# Designing a nanobody against a DUF4031 domain-containing protein

This site on a DUF4031 domain-containing protein mixes nonpolar and aromatic side chains, mostly on helices, with glutamates and exposed backbone. A binder has to cover the greasy surface without stranding polar groups away from both water and hydrogen-bond partners.

Target sequence: MSVYVDRAKVPFKGQEWCHLMADTLEELHHFAQMLEIDARLFHRSASYPHYDITLQMRVMAIAYGAIDADRKTIIACGKKLKLQLNQSL

Starting nanobody (VHH): QVQLQESGGGLVQAGGSLRLSCAASERISDFNGMGWYRQAPGKEREFVATISRSDYTRYADSVKGRFTISRDNAKNTVYLQMNSLKPEDTAVYYCAALRKLSGEFNIYWGQGTQVTVSS

Computed backbone of the complex, before any changes:
Amino acid sequence: MSVYVDRAKVPFKGQEWCHLMADTLEELHHFAQMLEIDARLFHRSASYPHYDITLQMRVMAIAYGAIDADRKTIIACGKKLKLQLNQSL
Amino acid sequence: QVQLQESGGGLVQAGGSLRLSCAASERISDFNGMGWYRQAPGKEREFVATISRSDYTRYADSVKGRFTISRDNAKNTVYLQMNSLKPEDTAVYYCAALRKLSGEFNIYWGQGTQVTVSS
């Protein structure tokens, strides 16, 4: 029903990264566009569809209404998104 | 130097309506987004609603269907129409704006306006 950020801290190219997800793909893409997140950071073929965002952007995401989500919430959200991707074909 | 001024708060009976306004000192079309947050006594500030530069809106689940965010670029003002108000909506409501300058996002806050919903 919302937009979520997980609590990952994945090191890559000198920064730490986490994942941005949402209850629907439409919400996810609109939220990412508002934060000017590069569309190439969207990964539709991963375990669950998501954007990679830096921890700096995580702070901005939360300020704009993203929920700091635990692992259970992230997995449930990811299953919904994966189902939506499969149905949109 | 962005200044945000909220108005329209007050006392209202449960089931009533209020409209909050947030006037900005700069062009609101220059912000990536604007929104409303609220803080009840003894609680953390929580997200209520946001509107992006492209008019994409988001709402907290607790206010969906009851609150509507909108903006008027000509008046440099963002509004929050609050309908079907409940006592749990009682809080100080803050306007916020997000702007990316020189590759960095900044959040600007208003001073808040009190909303009190009596049962």

Every structure here is predicted, and all statements about binding are inferred from those models rather than measured. Residues are numbered sequentially along each chain, not by an antibody scheme. Each candidate is made from, and compared with, the parent sequence, meaning the best design up to that point.

## CDR2 around target Met34

Thr50Met changes a CDR2 threonine that rests against target Tyr64. No real change in binding is expected, and Thr50 stays. The methionine reaches target Met34 as well as Tyr64, while the salt bridge to target Glu36 passes from binder Lys100 to Arg53, apparently for no net gain.

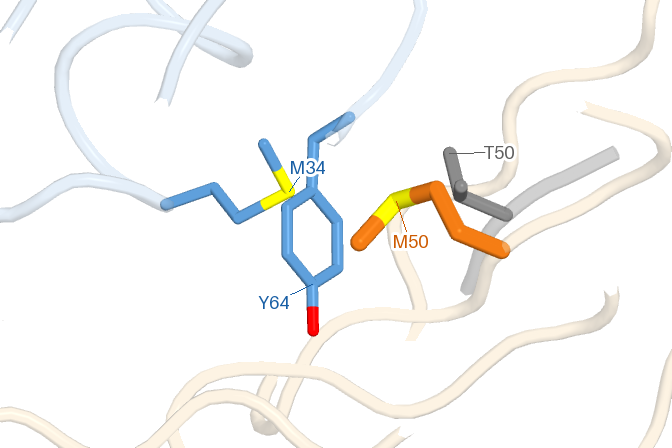
Thr50Met beside target Met34 and Tyr64, with the old side chain gray, the new one orange and target residues blue. These views use one predicted model apiece and draw its polar contacts as dashes; the description keeps to bonds found in a majority of the models.

Tyr56Leu replaces a CDR2 tyrosine lying against target Glu27 and His30. The mutation is expected to help and enters the parent sequence. Leucine meets target Gln33 and Met34 instead, and the nanobody shifts. Among the accompanying changes, binder Arg53 gains a salt bridge to target Glu36, binder Asn32 trades its bond to Glu36 for a backbone bond to target Tyr64, and binder Lys64 and Leu98 lose hydrogen bonds. Removing the bulky ring may matter more than adding leucine, by letting the nanobody settle differently.

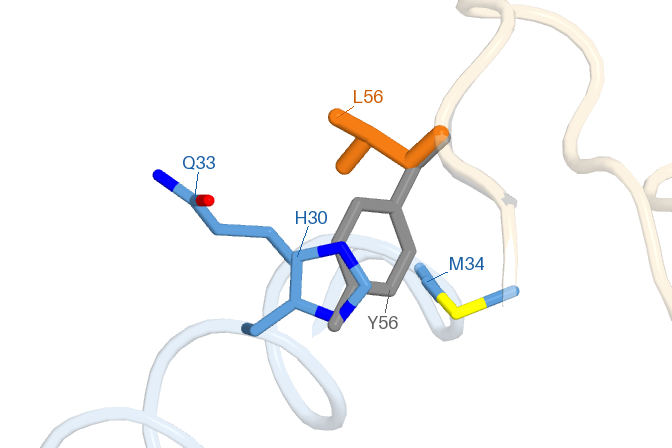
Tyr56Leu with target His30, Gln33 and Met34, the old binder superimposed on the new pose.

## CDR3 along the target helix bearing Gln56

Glu104Arg reverses the charge of a CDR3 residue that only grazes target Gln56. Predicted binding is about the same, so the glutamate is kept. Arginine is just as marginal a contact, which suggests that charge matters little here.

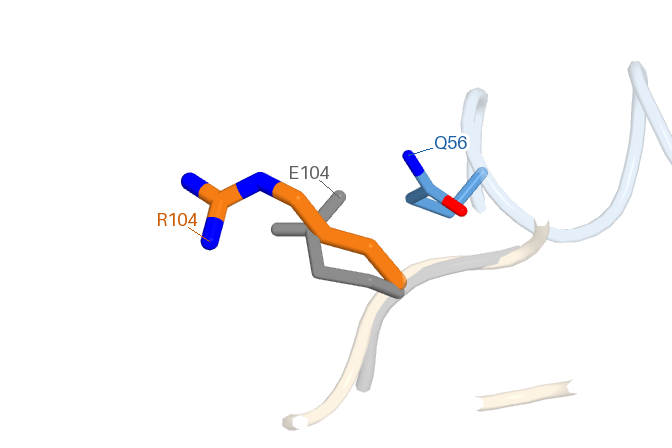
Glu104Arg next to target Gln56.

Next door, Phe105Leu removes an aromatic ring that leans on target Met60. This candidate is expected to bind much like the parent sequence, which retains Phe105. Leucine contacts target Val59 and Met60, so an aliphatic side chain seems an adequate partner for this nonpolar patch.

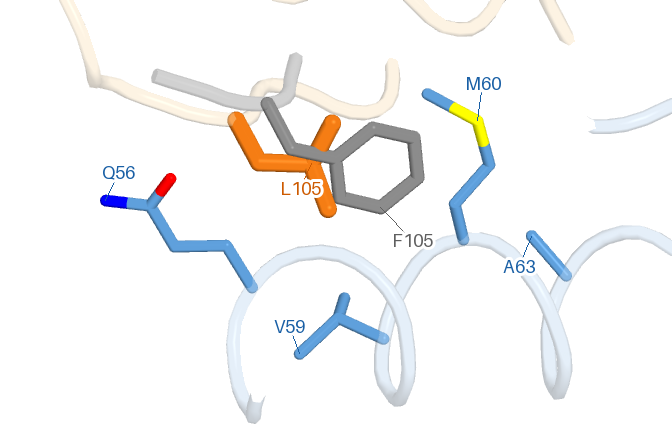
Phe105Leu with target Gln56, Val59, Met60 and Ala63.

## CDR2 along the target helix bearing His30

Leu56Thr puts a short, polar side chain where leucine touches target Gln33 and Met34. The result is expected to be a far weaker binder and is dropped. The models cannot place it reliably on the target, so no contacts explain the loss. Threonine's hydroxyl, or its branching close to the backbone, may suit this part of CDR2 poorly.

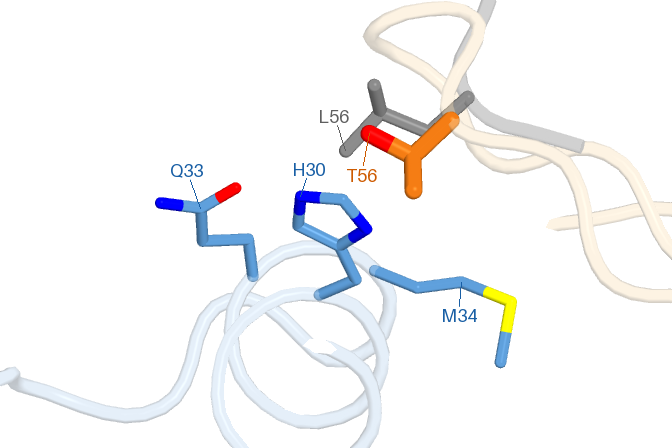
Leu56Thr near target His30, Gln33 and Met34.

Arg58Asn alters a CDR2 arginine that lies against target Val3, Phe31 and Met34, forms a salt bridge with Glu27 and hydrogen-bonds to the Tyr64 backbone. It is expected to hurt badly, and Arg58 remains. No dependable binding arrangement emerges. One possibility is that asparagine is too small and polar to cover the nonpolar surface beneath this position.

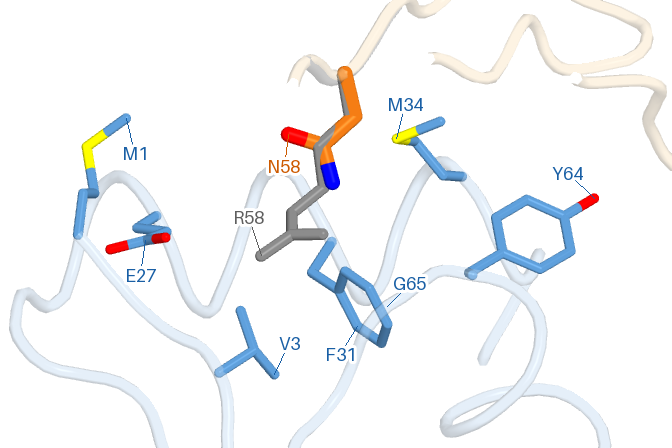
Arg58Asn overlaid on the earlier design's pose, with target Met1, Val3, Glu27, Phe31, Met34, Tyr64 and Gly65.

## CDR1 and CDR2 on either side of target Met34

In CDR1, Asn32His changes a residue whose only steady contact is a hydrogen bond from its backbone to target Tyr64. A stronger binder is expected, and His32 is carried forward. Histidine keeps that bond, adds hydrogen bonds to target Tyr64 and the Leu35 backbone, and nestles against Leu35, Met60 and Tyr64. A flat ring with polar nitrogens plausibly meets both the packing and the bonding needs of this spot.

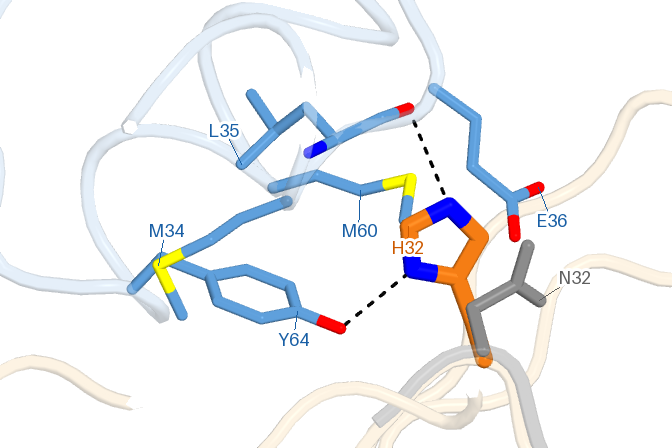
Asn32His among target Met34, Leu35, Glu36, Met60 and Tyr64.

His32Gln exchanges that ring, with its contacts to target Leu35, Met60 and Tyr64, for a flexible amide. This is expected to hurt, so histidine stays. Glutamine retains the Met60 contact and the backbone bond to Tyr64 but loses the rest, suggesting that hydrogen-bonding ability cannot substitute for the ring's shape.

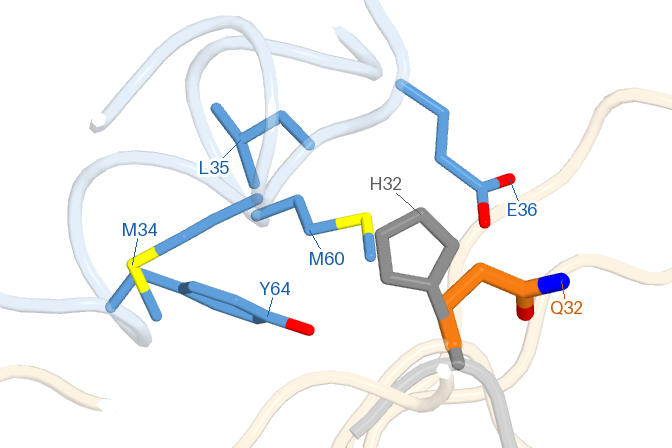
His32Gln with target Met34, Leu35, Glu36, Met60 and Tyr64.

Back in CDR2, Thr57Leu enlarges a residue that merely brushes target His30 and Met34. The expected effect is neutral, and the mutation is not adopted. Leucine engages them no more closely, so its extra nonpolar surface probably goes unused.

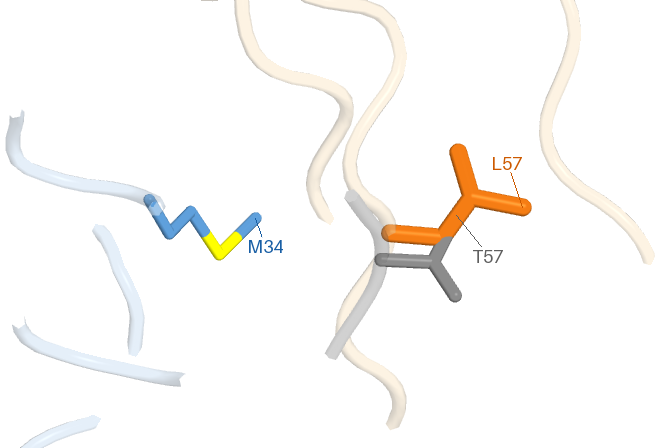
Thr57Leu beside target Met34.

His32Arg places a long, positive side chain where the CDR1 histidine sits against target Leu35, Met60 and Tyr64. The candidate is expected to be a weaker binder and is set aside. Arginine keeps the Met60 contact and the bond to the Leu35 backbone, and adds a salt bridge to target Glu36; binder Arg58 also gains a bond to the target Gly65 backbone. However, packing against Leu35 and Tyr64 disappears, along with the side-chain bond to Tyr64. The ring's fit appears to be worth more than the new charge pair.

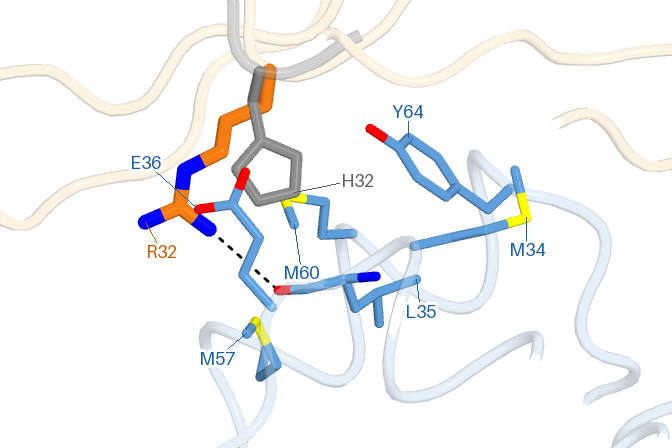
His32Arg with target Met34, Leu35, Glu36, Met57, Met60 and Tyr64.

Leu56Gly removes the CDR2 side chain that now contacts target His30, Gln33 and Met34. Binding is expected to hold steady, and the parent sequence keeps leucine. Glycine only skims Met34, while binder Ser52 picks up contact with target Tyr64 and the backbone of binder Phe105 bonds to target Gln56. Leucine's packing thus seems dispensable or readily offset, and lost bulk alone is unlikely to explain the threonine result.

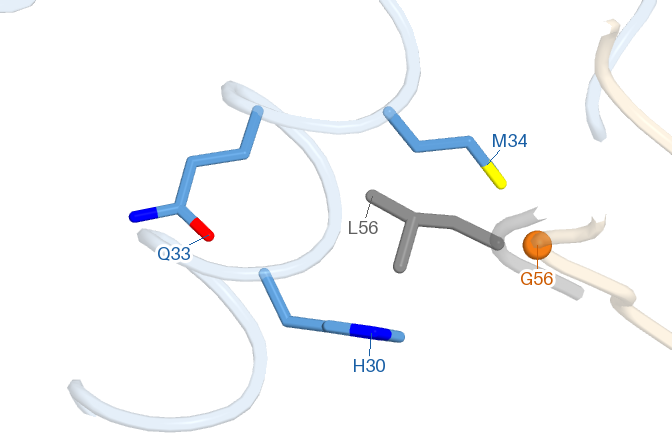
Leu56Gly near target His30, Gln33 and Met34.

## CDR3 over target Ala63 and Tyr64

Leu98Phe introduces a ring at a CDR3 position touching target Ala63 and Tyr64. It is expected to help, and this candidate becomes the parent sequence. Phenylalanine has the same partners, and binder Ile107 regains contact with target Ala63. The larger, flatter side chain probably fills this space more completely.

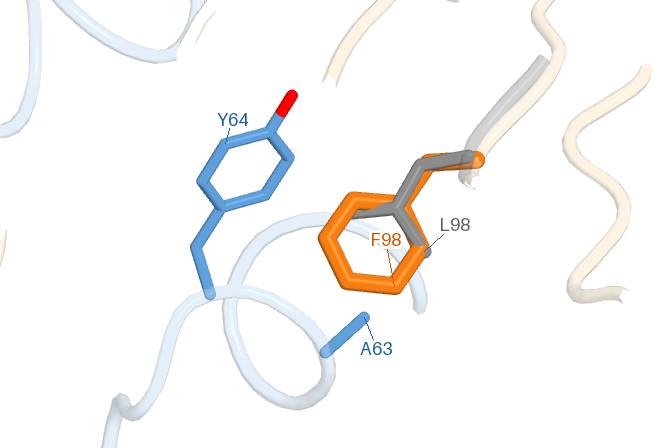
Leu98Phe against target Ala63 and Tyr64.

Phe98Val swaps the ring covering target Ala63 and Tyr64 for a small, branched side chain. Weaker binding is expected, and Phe98 is retained. Valine hardly reaches target Met60, Ala63 or Tyr64, and binder Phe105 loses its hold on target Val59 and Ala63. Taken together, the variants suggest that bulk at position 98 supports the neighbouring CDR3 contacts as well as its own.

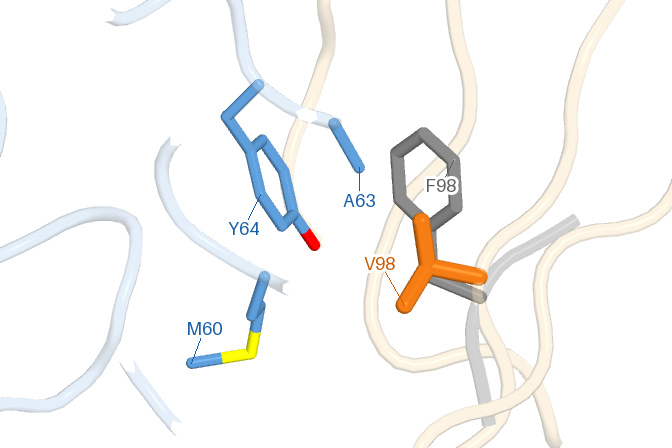
Phe98Val with target Met60, Ala63 and Tyr64.

## CDR2 facing the target's glutamates and Tyr64

Arg58His replaces the arginine that spans target Val3, Phe31 and Met34 and pairs with Glu27. This is expected to give a stronger binder, and His58 joins the parent sequence. Histidine gives up the salt bridge and lies against target Phe31, Met34 and Gly65. Binder Thr50 gains a hydrogen bond to the target Tyr64 backbone, and binder Asp61 gains one to target Ser2. The salt bridge is evidently unnecessary in these models; a compact ring may supply the coverage that asparagine could not while letting its neighbours approach.

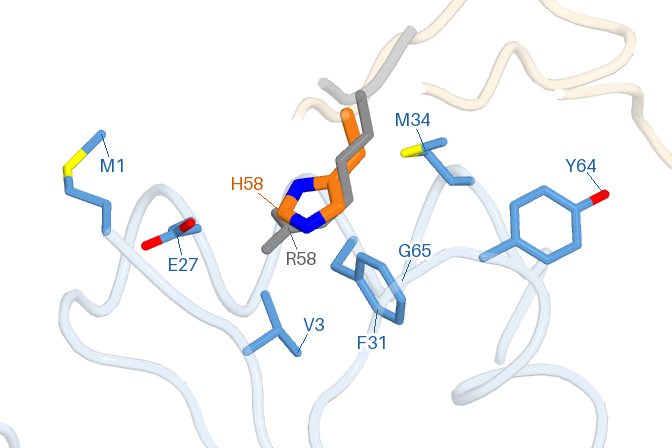
Arg58His with target Met1, Val3, Glu27, Phe31, Met34, Tyr64 and Gly65.

Arg53Ser shortens the CDR2 residue that forms a salt bridge with target Glu36. It is expected neither to help nor to hurt, and Arg53 stays. Serine makes no lasting contact with the target. The charge pair probably contributes little, as is common where water competes for both partners.

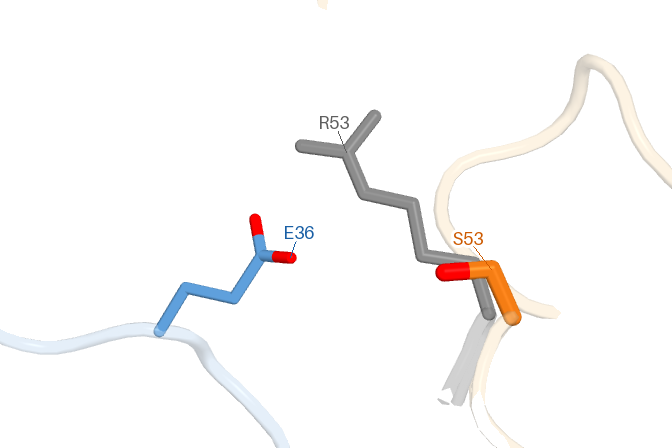
Arg53Ser beside target Glu36.

Thr50Asp brings a negative charge to the residue that presses against target Tyr64 and bonds to its backbone. A much weaker binder is expected, and the mutation is discarded. The predicted complex is too uncertain for its contacts to be read. Since uncharged methionine was tolerated here in an earlier parent sequence, the likely problem is burying a carboxylate beside an aromatic ring and backbone carbonyl.

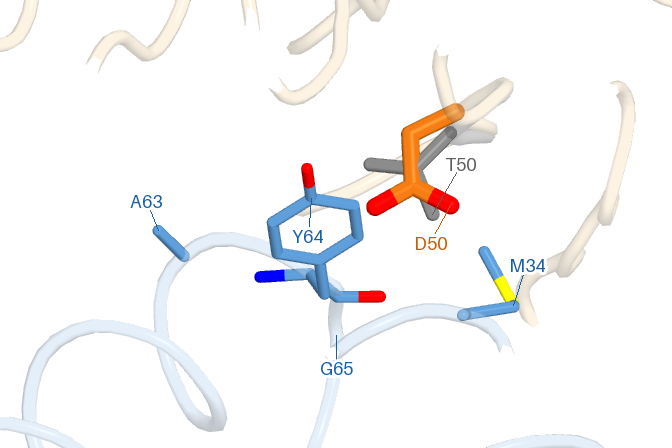
Thr50Asp overlaid on the earlier design's pose, with target Met34, Ala63, Tyr64 and Gly65.

## The interface as a whole

The best design carries Asn32His/Tyr56Leu/Arg58His/Leu98Phe and is expected to be a far stronger binder than the starting nanobody.

Final sequence: QVQLQESGGGLVQAGGSLRLSCAASERISDFHGMGWYRQAPGKEREFVATISRSDLTHYADSVKGRFTISRDNAKNTVYLQMNSLKPEDTAVYYCAAFRKLSGEFNIYWGQGTQVTVSS

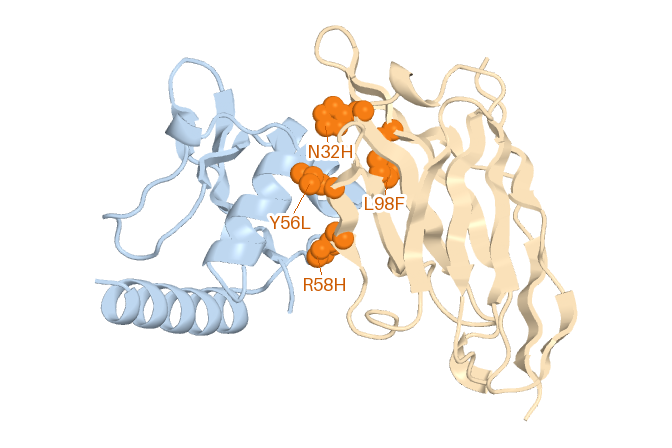
The final complex, with the target pale blue, the binder pale orange and side chains that differ from the start as orange spheres.

The predictions favor a binder that surrounds target Tyr64, here with His32, the Gly33 backbone, framework Phe47, Thr50 and Phe98. On the binder, they prefer a ring that both packs and hydrogen-bonds at position 32, a large hydrophobic side chain at 98, an uncharged residue at 50 and a compact ring at 58 over target Phe31 and Met34. Binder position 105 accepts phenylalanine or leucine, and 56 accepts leucine or glycine, while the changes tried at 53, 57 and 104 make little difference.

The models argue against aspartate at binder position 50, threonine or tyrosine at 56, asparagine at 58, valine at 98, and amides or arginine at 32. Overall, they favor close packing with well-placed hydrogen bonds over salt bridges to the target's glutamates.